A lone tryptophan sat on a loop within the patch covered by the starting nanobody, beside a stretch of strands bearing aromatic and small polar side chains. The target was an ASCH domain-containing protein from Xanthocytophaga, possibly just one domain of it.

Target sequence: MILTFSKPEFIDKITQGSKIHTIRQDFSNRWKPGRKIDFWLGNPRHTTSHPYAFNQAVCHGTEYIAITRSSEHKVGYVVTVSQDGTTWKLLTPAQTRQLAHNDGLTTEEFYCWFLTDSENFFGKIIHWTQHRYSN

Starting nanobody, numbered sequentially rather than by an antibody scheme: QVQLVESGGGLVQAGGSLRLSCTASGRDENFFLFAWFRQAPGKEREFLATVLFFFNSPYYMDSVKGRFTISRDKGKNTVYLQMDSLKPEDTAVYYCTAPVLDETFTTYWGQGTQVTVSS

The two are predicted to dock like this:
């Protein structure tokens, strides 16, 4: 299955192991342990953008993630995670920075990526390592 | 202590509709979402839908999108699941959950309500 990325800097981060997951909605539950991942820069359906495959991995599973703007918090948002949607964990600021870094982003880039055009994001962390936040 | 109280389960014919409700009773808590799950005999628990409280934003898994509607009464800690076009495959025990946004990270659970869809 294909994962597409728009940021060229993710090539090196994925290849060198500093970006260890990505965040997508996955409401059809397509990402499961053992699913092959083909990493692409650009959309392979838009050939004029010169898309290309740059790496491969195996999905190790997913976690649910909710990201919400919040005026009650100094950073302006909260992140909660769950293994299966039943029990949720609120991330500390340090854990949020680590999650953003593991996604290849700063905490500010993370906010801009998920919350500039929306008050909320709900979806899944797609893992290709054993790292988990909800345990 | 908070209790989640589910109601609205029962027996319904295929193609019918049913509305579940879940009310958080007890002291007021700072919940950040309500979620609905179901579990059929011999199957794993299935996440169905959630509503995020801060902006009342609903999200649905594809298995129920277009047939089920989650909604929330902002004046009460009550969430609803409107289930339309019910199929025998929807027969399950339905649960609601509500995590608290505080230092305890406590998640509250309903006891479940049975939904049975006859052919």
């Amino acid at each position: 299955m294909i994962l597409t990325f728009s940021k060229p800097e993710f090539i090196d981060k994925i290849t060198q192991g500093s970006k260890i997951h990505t965040i997508r909605q996955d409401f059809s539950n397509r990402w499961k342990p053992g699913r092959k991942i083909d990493f692409w820069l650009g959309n392979p359906r838009h050939t004029t953008s010169h898309p290309y495959a740059f790496n491969q991995a195996v999905c190790h599973g997913t976690e649910y993630i909710a990201i919400t703007r919040s005026s009650e918090h100094k950073v302006g948002y909260v992140v909660t995670v769950s293994q299966d949607g039943t029990t949720w964990k609120l991330l500390t600021p340090a854990q949020t920075r680590q999650l953003a870094h593991n996604d290849g982003l700063t905490t500010e880039e993370f906010y801009c990526w998920f919350l500039t055009d929306s008050e909320n994001f709900f979806g899944k962390i797609i893992h290709w390592t054993q790292h988990r936040y909800s345990n | 202590q908070v209790q989640l109280v589910e109601s609205g389960g029962g027996l319904v014919q295929a193609g019918g509709s049913l509305r579940l409700s879940c009310t958080a009773s007890g002291r007021d808590e700072n919940f950040f979402l309500f979620a609905w799950f179901r579990q059929a005999p011999g199957k794993e628990r299935e996440f169905l839908a959630t509503v995020l409280f801060f902006f009342n934003s609903p999200y649905y898994m594809d298995s129920v999108k277009g047939r089920f509607t989650i909604s929330r009464d902002k004046g009460k800690n009550t969430v609803y699941l409107q289930m339309d076009s019910l199929k025998p495959e929807d027969t399950a025990v339905y649960y609601c959950t509500a995590p608290v946004l505080d230092e305890t990270f406590t998640t509250y659970w309903g006891q479940g309500t049975q939904v049975t869809v006859s052919s």

All structures here were predicted, and every verdict on binding was computed from them, not measured.

That tryptophan, the target's Trp88, lay against the binder's Leu33 and Pro99. Nearby, CDR2 and framework residues covered the target's Phe122, Asn120 and Phe27. The starting design served as the initial running best.

Thr50→Tyr with Leu52→Thr made predicted affinity fall sharply. Both CDR2 residues had rested on the target's Phe122, with Leu52 also reaching Asn120, and the mutant had no reliable pose. Tyrosine may have crowded the ring, or threonine may have covered too little of it.

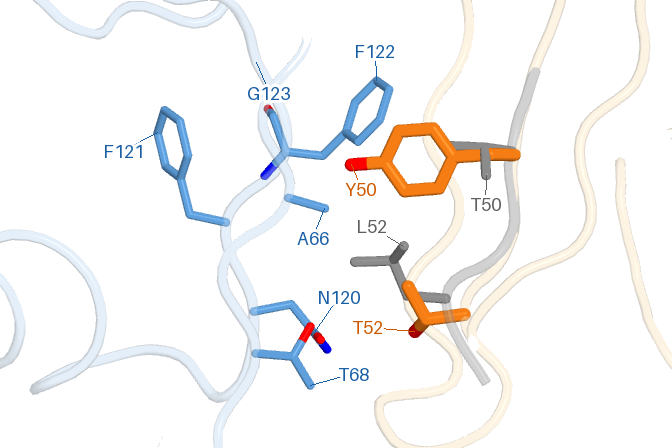
Thr50→Tyr and Leu52→Thr on the earlier pose near target Asn120 and Phe122, with old side chains gray, new ones orange and target residues blue. Dashes in these pictures mark polar contacts in a single prediction; only those that persist from model to model count as bonds in the text.

The mutant carrying Phe54→Asn and Asp102→Tyr was far inferior by the score. In CDR2, Phe54 had lain against the target's Thr68, while Asp102 in CDR3 had no consistent partner. The complex could no longer be placed confidently, which so small a loss of contact hardly explained.

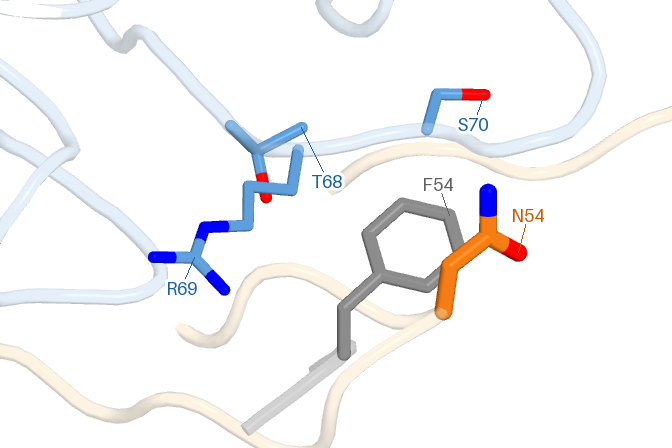
Phe54→Asn beside target Thr68, Arg69 and Ser70.

Phe54→Arg together with Tyr59→Leu was predicted to be strongly deleterious. No trustworthy pose emerged. Tyr59 in CDR2 had spanned the target's Phe27 and Phe122, and leucine, though hydrophobic, lacks a flat ring to lay against them. The new charge at 54 could also have contributed.

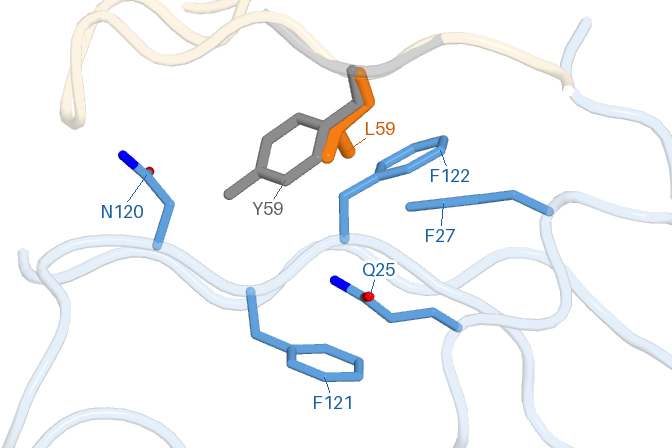
Tyr59→Leu on the earlier pose, near target Phe27, Asn120 and Phe122.

With Leu52→Phe and Phe105→Ala, the modelled interface improved, and this mutant became the running best. Phe52 kept leucine's contacts with the target's Asn120 and Phe122 and added Ala66, suggesting that the larger ring filled spare room over the strands. In CDR3, Ala105 gave up the target's Leu90 and only grazed Thr87 and Trp88. The binder's Tyr59 gained a hydrogen bond to the target's Asn120, while the binder's Phe54 left its partner, Thr68. Neither substitution could be credited alone.

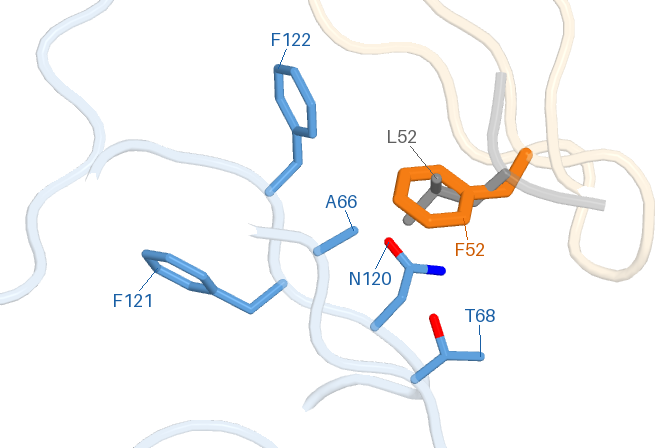
Leu52→Phe among target Ala66, Asn120 and Phe122.

Computed binding went down steeply with Phe52→Asn and Ser57→Gln. The mutant lacked a dependable pose. Asparagine put a small amide where the ring had covered the target's Ala66 and Phe122, and glutamine was perhaps too long to reproduce the hydrogen bond from Ser57, also in CDR2, to the target's Asn120.

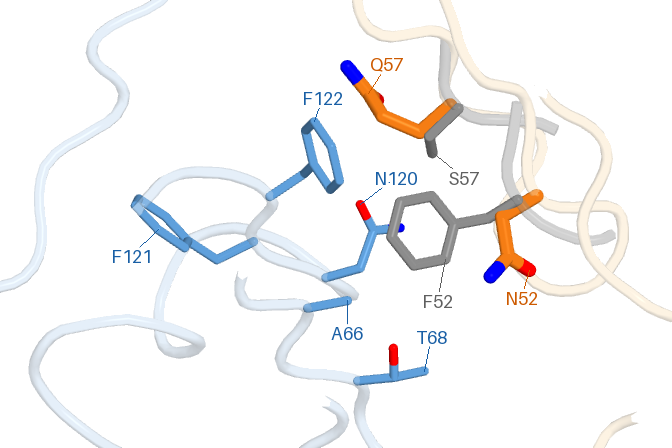
Phe52→Asn and Ser57→Gln on the earlier pose, near target Ala66, Asn120 and Phe122.

Combining Phe55→Pro with Tyr59→Leu made the modelled interface deteriorate badly. Phe55 had covered the target's Thr68 and Glu119, and Tyr59 had been hydrogen bonding to both the backbone and side chain of the target's Asn120. A leucine side chain cannot form such bonds, and proline may have distorted CDR2. No convincing pose remained.

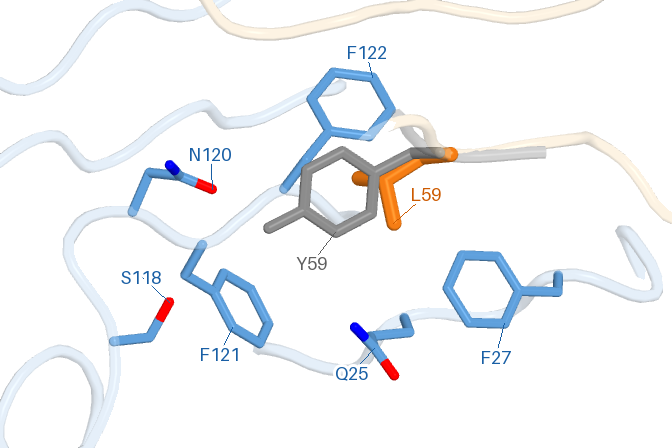
Tyr59→Leu beside target Phe27, Asn120 and Phe122.

Predicted affinity rose with Phe32→Tyr and Glu103→Pro, and both were carried forward. In CDR1, Tyr32 still lay on the target's Ala66 and Thr80, but now also packed against Thr68 and hydrogen bonded to it and to the Ala66 backbone. A hydroxyl plausibly suited this threonine-rich surface. Pro103 merely brushed the target's Leu90, where glutamate had made no lasting contact, though it may also have stiffened CDR3. The binder's Phe52 picked up the target's Phe121, while the binder's Thr107 lost its hold on the target's Thr86.

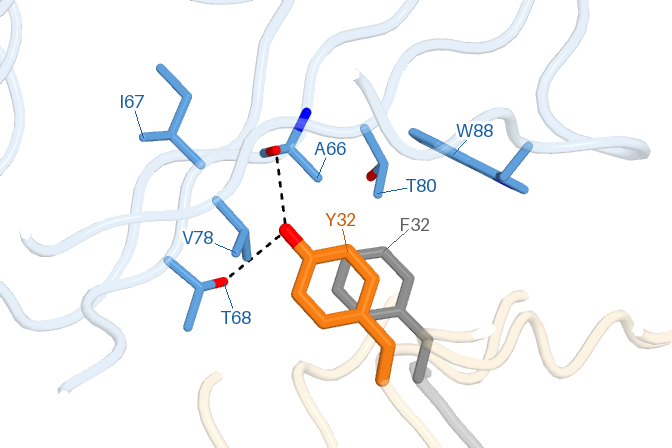
Phe32→Tyr beside target Ala66, Thr68 and Thr80.

Phe52→Asp plus Thr97→Ser proved far inferior by the score. Neither residue could be placed with confidence. Aspartate would have put a charge against the target's Ala66, Phe121 and Phe122, probably a greater cost than trimming a methyl from Thr97, which had touched the target's Thr86 from the base of CDR3.

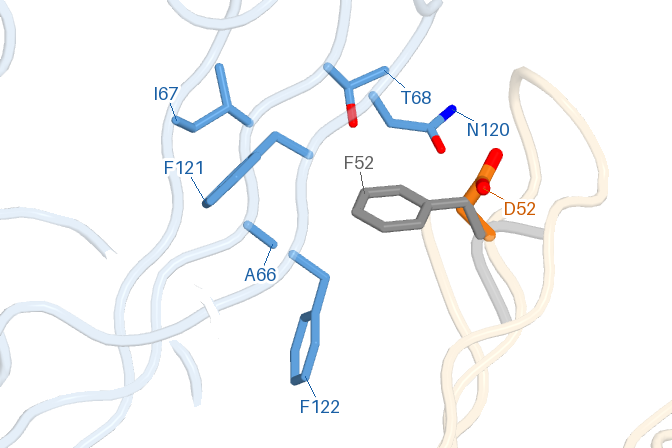
Phe52→Asp on the earlier pose, among target Ala66, Phe121 and Phe122.

Leu33→Lys and Pro99→Lys together sent computed binding far down. These residues, from CDR1 and CDR3, had both packed against the target's Trp88, and the mutant found no credible pose. Lysine can lie along an indole ring, but confining neighbouring positive charges there was presumably too costly.

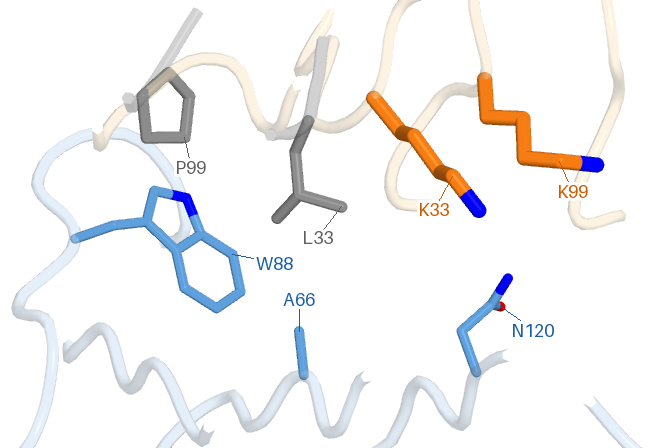
Leu33→Lys and Pro99→Lys around target Trp88.

For Ser57→Val with Tyr59→Val, predicted affinity dropped a long way. The pose became uncertain. Valine offered no hydroxyl to replace the hydrogen bonds that both residues had made to the target's Asn120, and at 59 it was probably too short to bridge the target's Phe27 and Phe122.

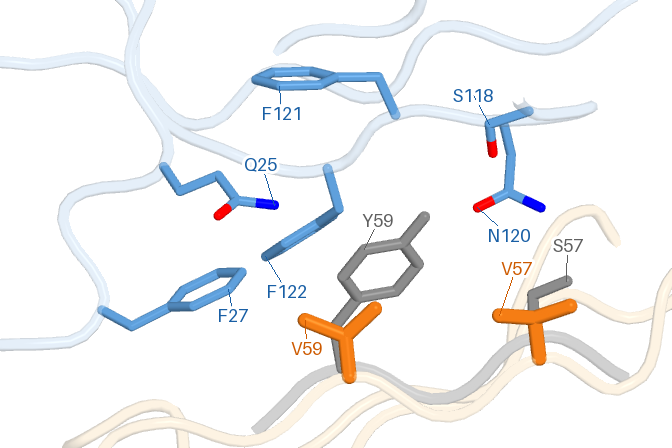
Ser57→Val and Tyr59→Val near target Phe27, Asn120 and Phe122.

Leu33→Gln paired with Thr97→Leu was predicted to be severely deleterious. Again the docking was unreliable. Glutamine made the binder's surface against the target's Trp88 more polar, while leucine may have been too bulky beside the target's Thr86.

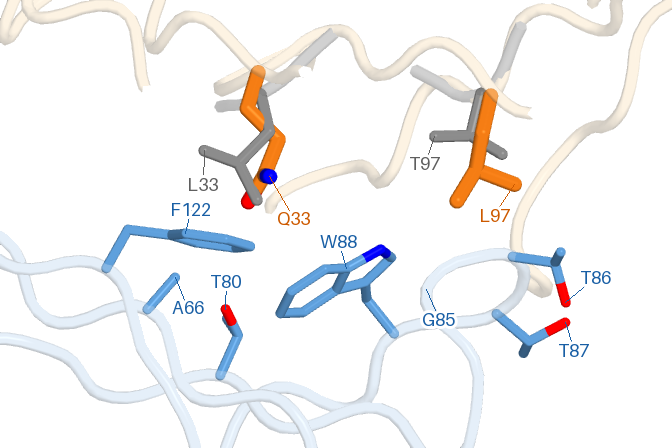
Leu33→Gln and Thr97→Leu on the earlier pose, near target Thr86 and Trp88.

The modelled interface deteriorated greatly with Tyr32→Arg and Phe55→Arg. This mutant did retain a pose. Arg55 stayed on the target's Thr68, formed a salt bridge with Glu119 and hydrogen bonded to the Arg69 backbone, though it no longer packed on Asn120. Arg32, however, kept none of tyrosine's contacts with the target's Ala66, Thr68 and Thr80, and the binder's Phe47 slipped off the target's Gly85. The attractive new charge pair evidently could not offset the losses.

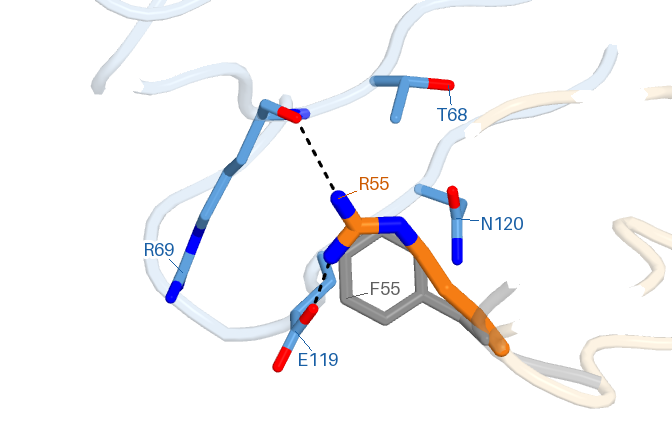
Phe55→Arg beside target Thr68, Arg69 and Glu119.

Tyr32→Arg with Pro103→Ile was also far inferior by the score. Here no secure pose was found. Since Pro103 had scarcely met the target's Leu90, the loss of the tyrosine's packing and hydrogen bonds seemed the likelier cause, although a change in CDR3 shape remained possible.

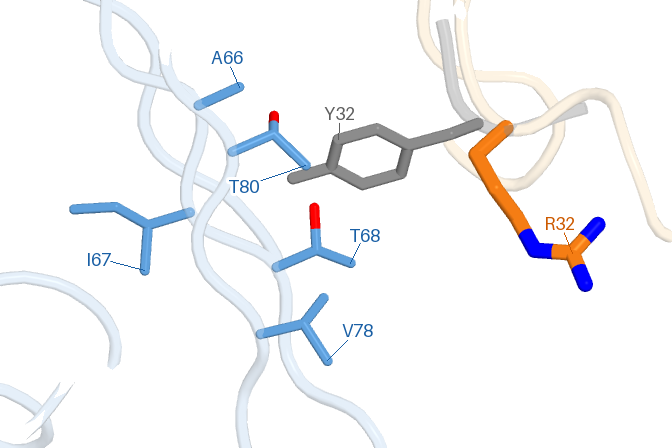
Tyr32→Arg on the earlier pose, near target Ala66, Thr68 and Thr80.

With Phe54→Ser and Pro99→Val, computed binding went up, giving a new running best. Position 54 had no persistent contact before or after, and Val99 packed on the target's Trp88 as proline had. The gains appeared further along CDR3, where Ala105 settled onto the target's Lys89 and Leu90, and the binder's Thr107 hydrogen bonded to the Trp88 backbone. Removing proline may have let the loop reseat, although the serine's share was not isolated. Meanwhile the binder's Tyr32 lost its bond to the target's Ala66 backbone, and framework Phe47 left the target's Gly85.

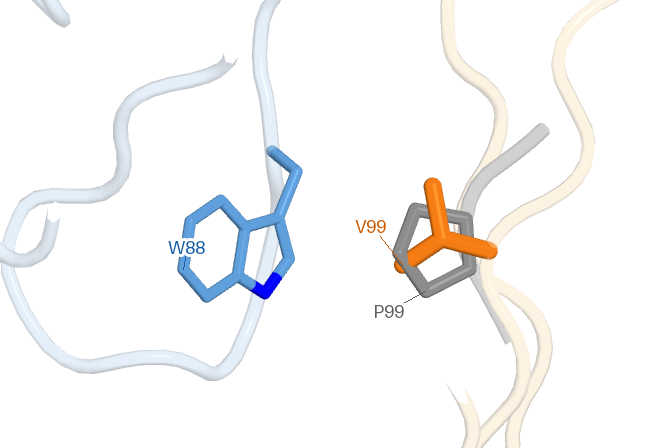
Pro99→Val against target Trp88.

Predicted affinity fell with Tyr32→Phe and Ala105→Gly. Phe32 preserved the packing on the target's Ala66, Thr68 and Thr80 but could not hydrogen bond to Thr68. Gly105 let go of the target's Lys89 and Leu90 and only skimmed Trp88. The binder's Thr107 lost its contacts with the target's Thr87 and Trp88, and the binder's Phe55 left the target's Thr68. New packing by the binder's Phe52 and Leu101, on the target's Thr68 and Leu90 respectively, apparently did not compensate for the missing hydroxyl and methyl.

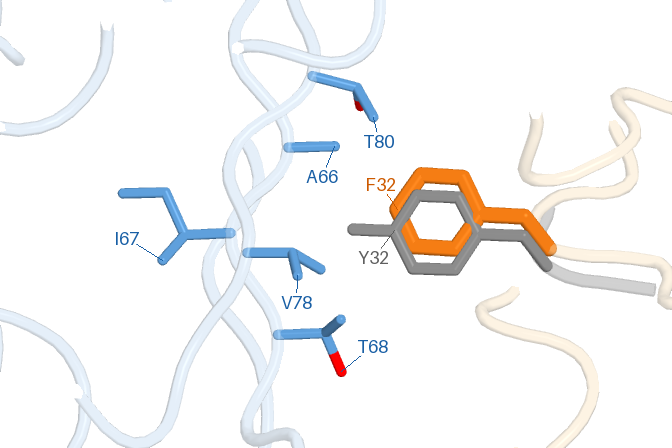
Tyr32→Phe beside target Ala66, Thr68 and Thr80.

The best design overall therefore carried Phe32→Tyr, Leu52→Phe, Phe54→Ser, Pro99→Val, Glu103→Pro and Phe105→Ala. It was far superior to the start by the score, and its interface was predicted with confidence.

Final sequence: QVQLVESGGGLVQAGGSLRLSCTASGRDENFYLFAWFRQAPGKEREFLATVFFSFNSPYYMDSVKGRFTISRDKGKNTVYLQMDSLKPEDTAVYYCTAVVLDPTATTYWGQGTQVTVSS

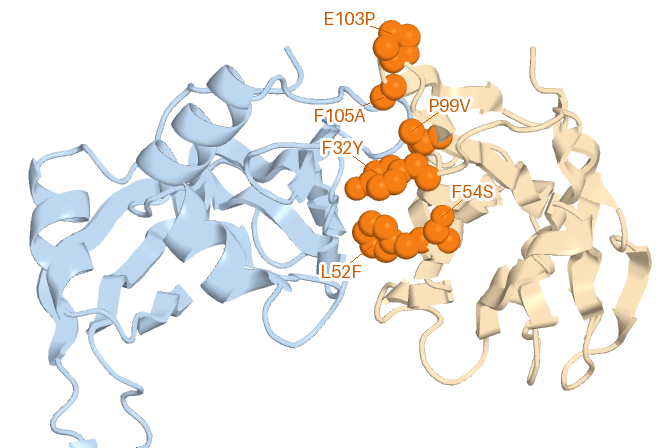
The final complex, with the target pale blue, the binder pale orange and side chains that differ from the start as orange spheres.

Because substitutions always came in pairs, the preference at any one position remained an inference. The predictions favored aromatic cover for the target's strands: binder Phe52 over Ala66, Phe121 and Phe122, binder Tyr59 across Phe27 and Phe122, and binder Tyr32 on the threonine patch, its hydroxyl reaching Thr68. They favored keeping the binder's Thr50 and Ser57 small, with Ser57 and Tyr59 hydrogen bonding to the target's Asn120, and Phe55 alongside. Around the target's Trp88 they favored aliphatic Leu33 and Val99, with Thr97 retained and a compact Ala105 and Thr107 following the target's loop. Binder position 54 needed no ring in the final design, and framework Phe37, Phe47, Met61, Asp62 and Trp109 completed the interface unaltered. The predictions argued against polar or charged side chains at binder positions 33 and 52, arginine at 32, and an aliphatic replacement for Tyr59.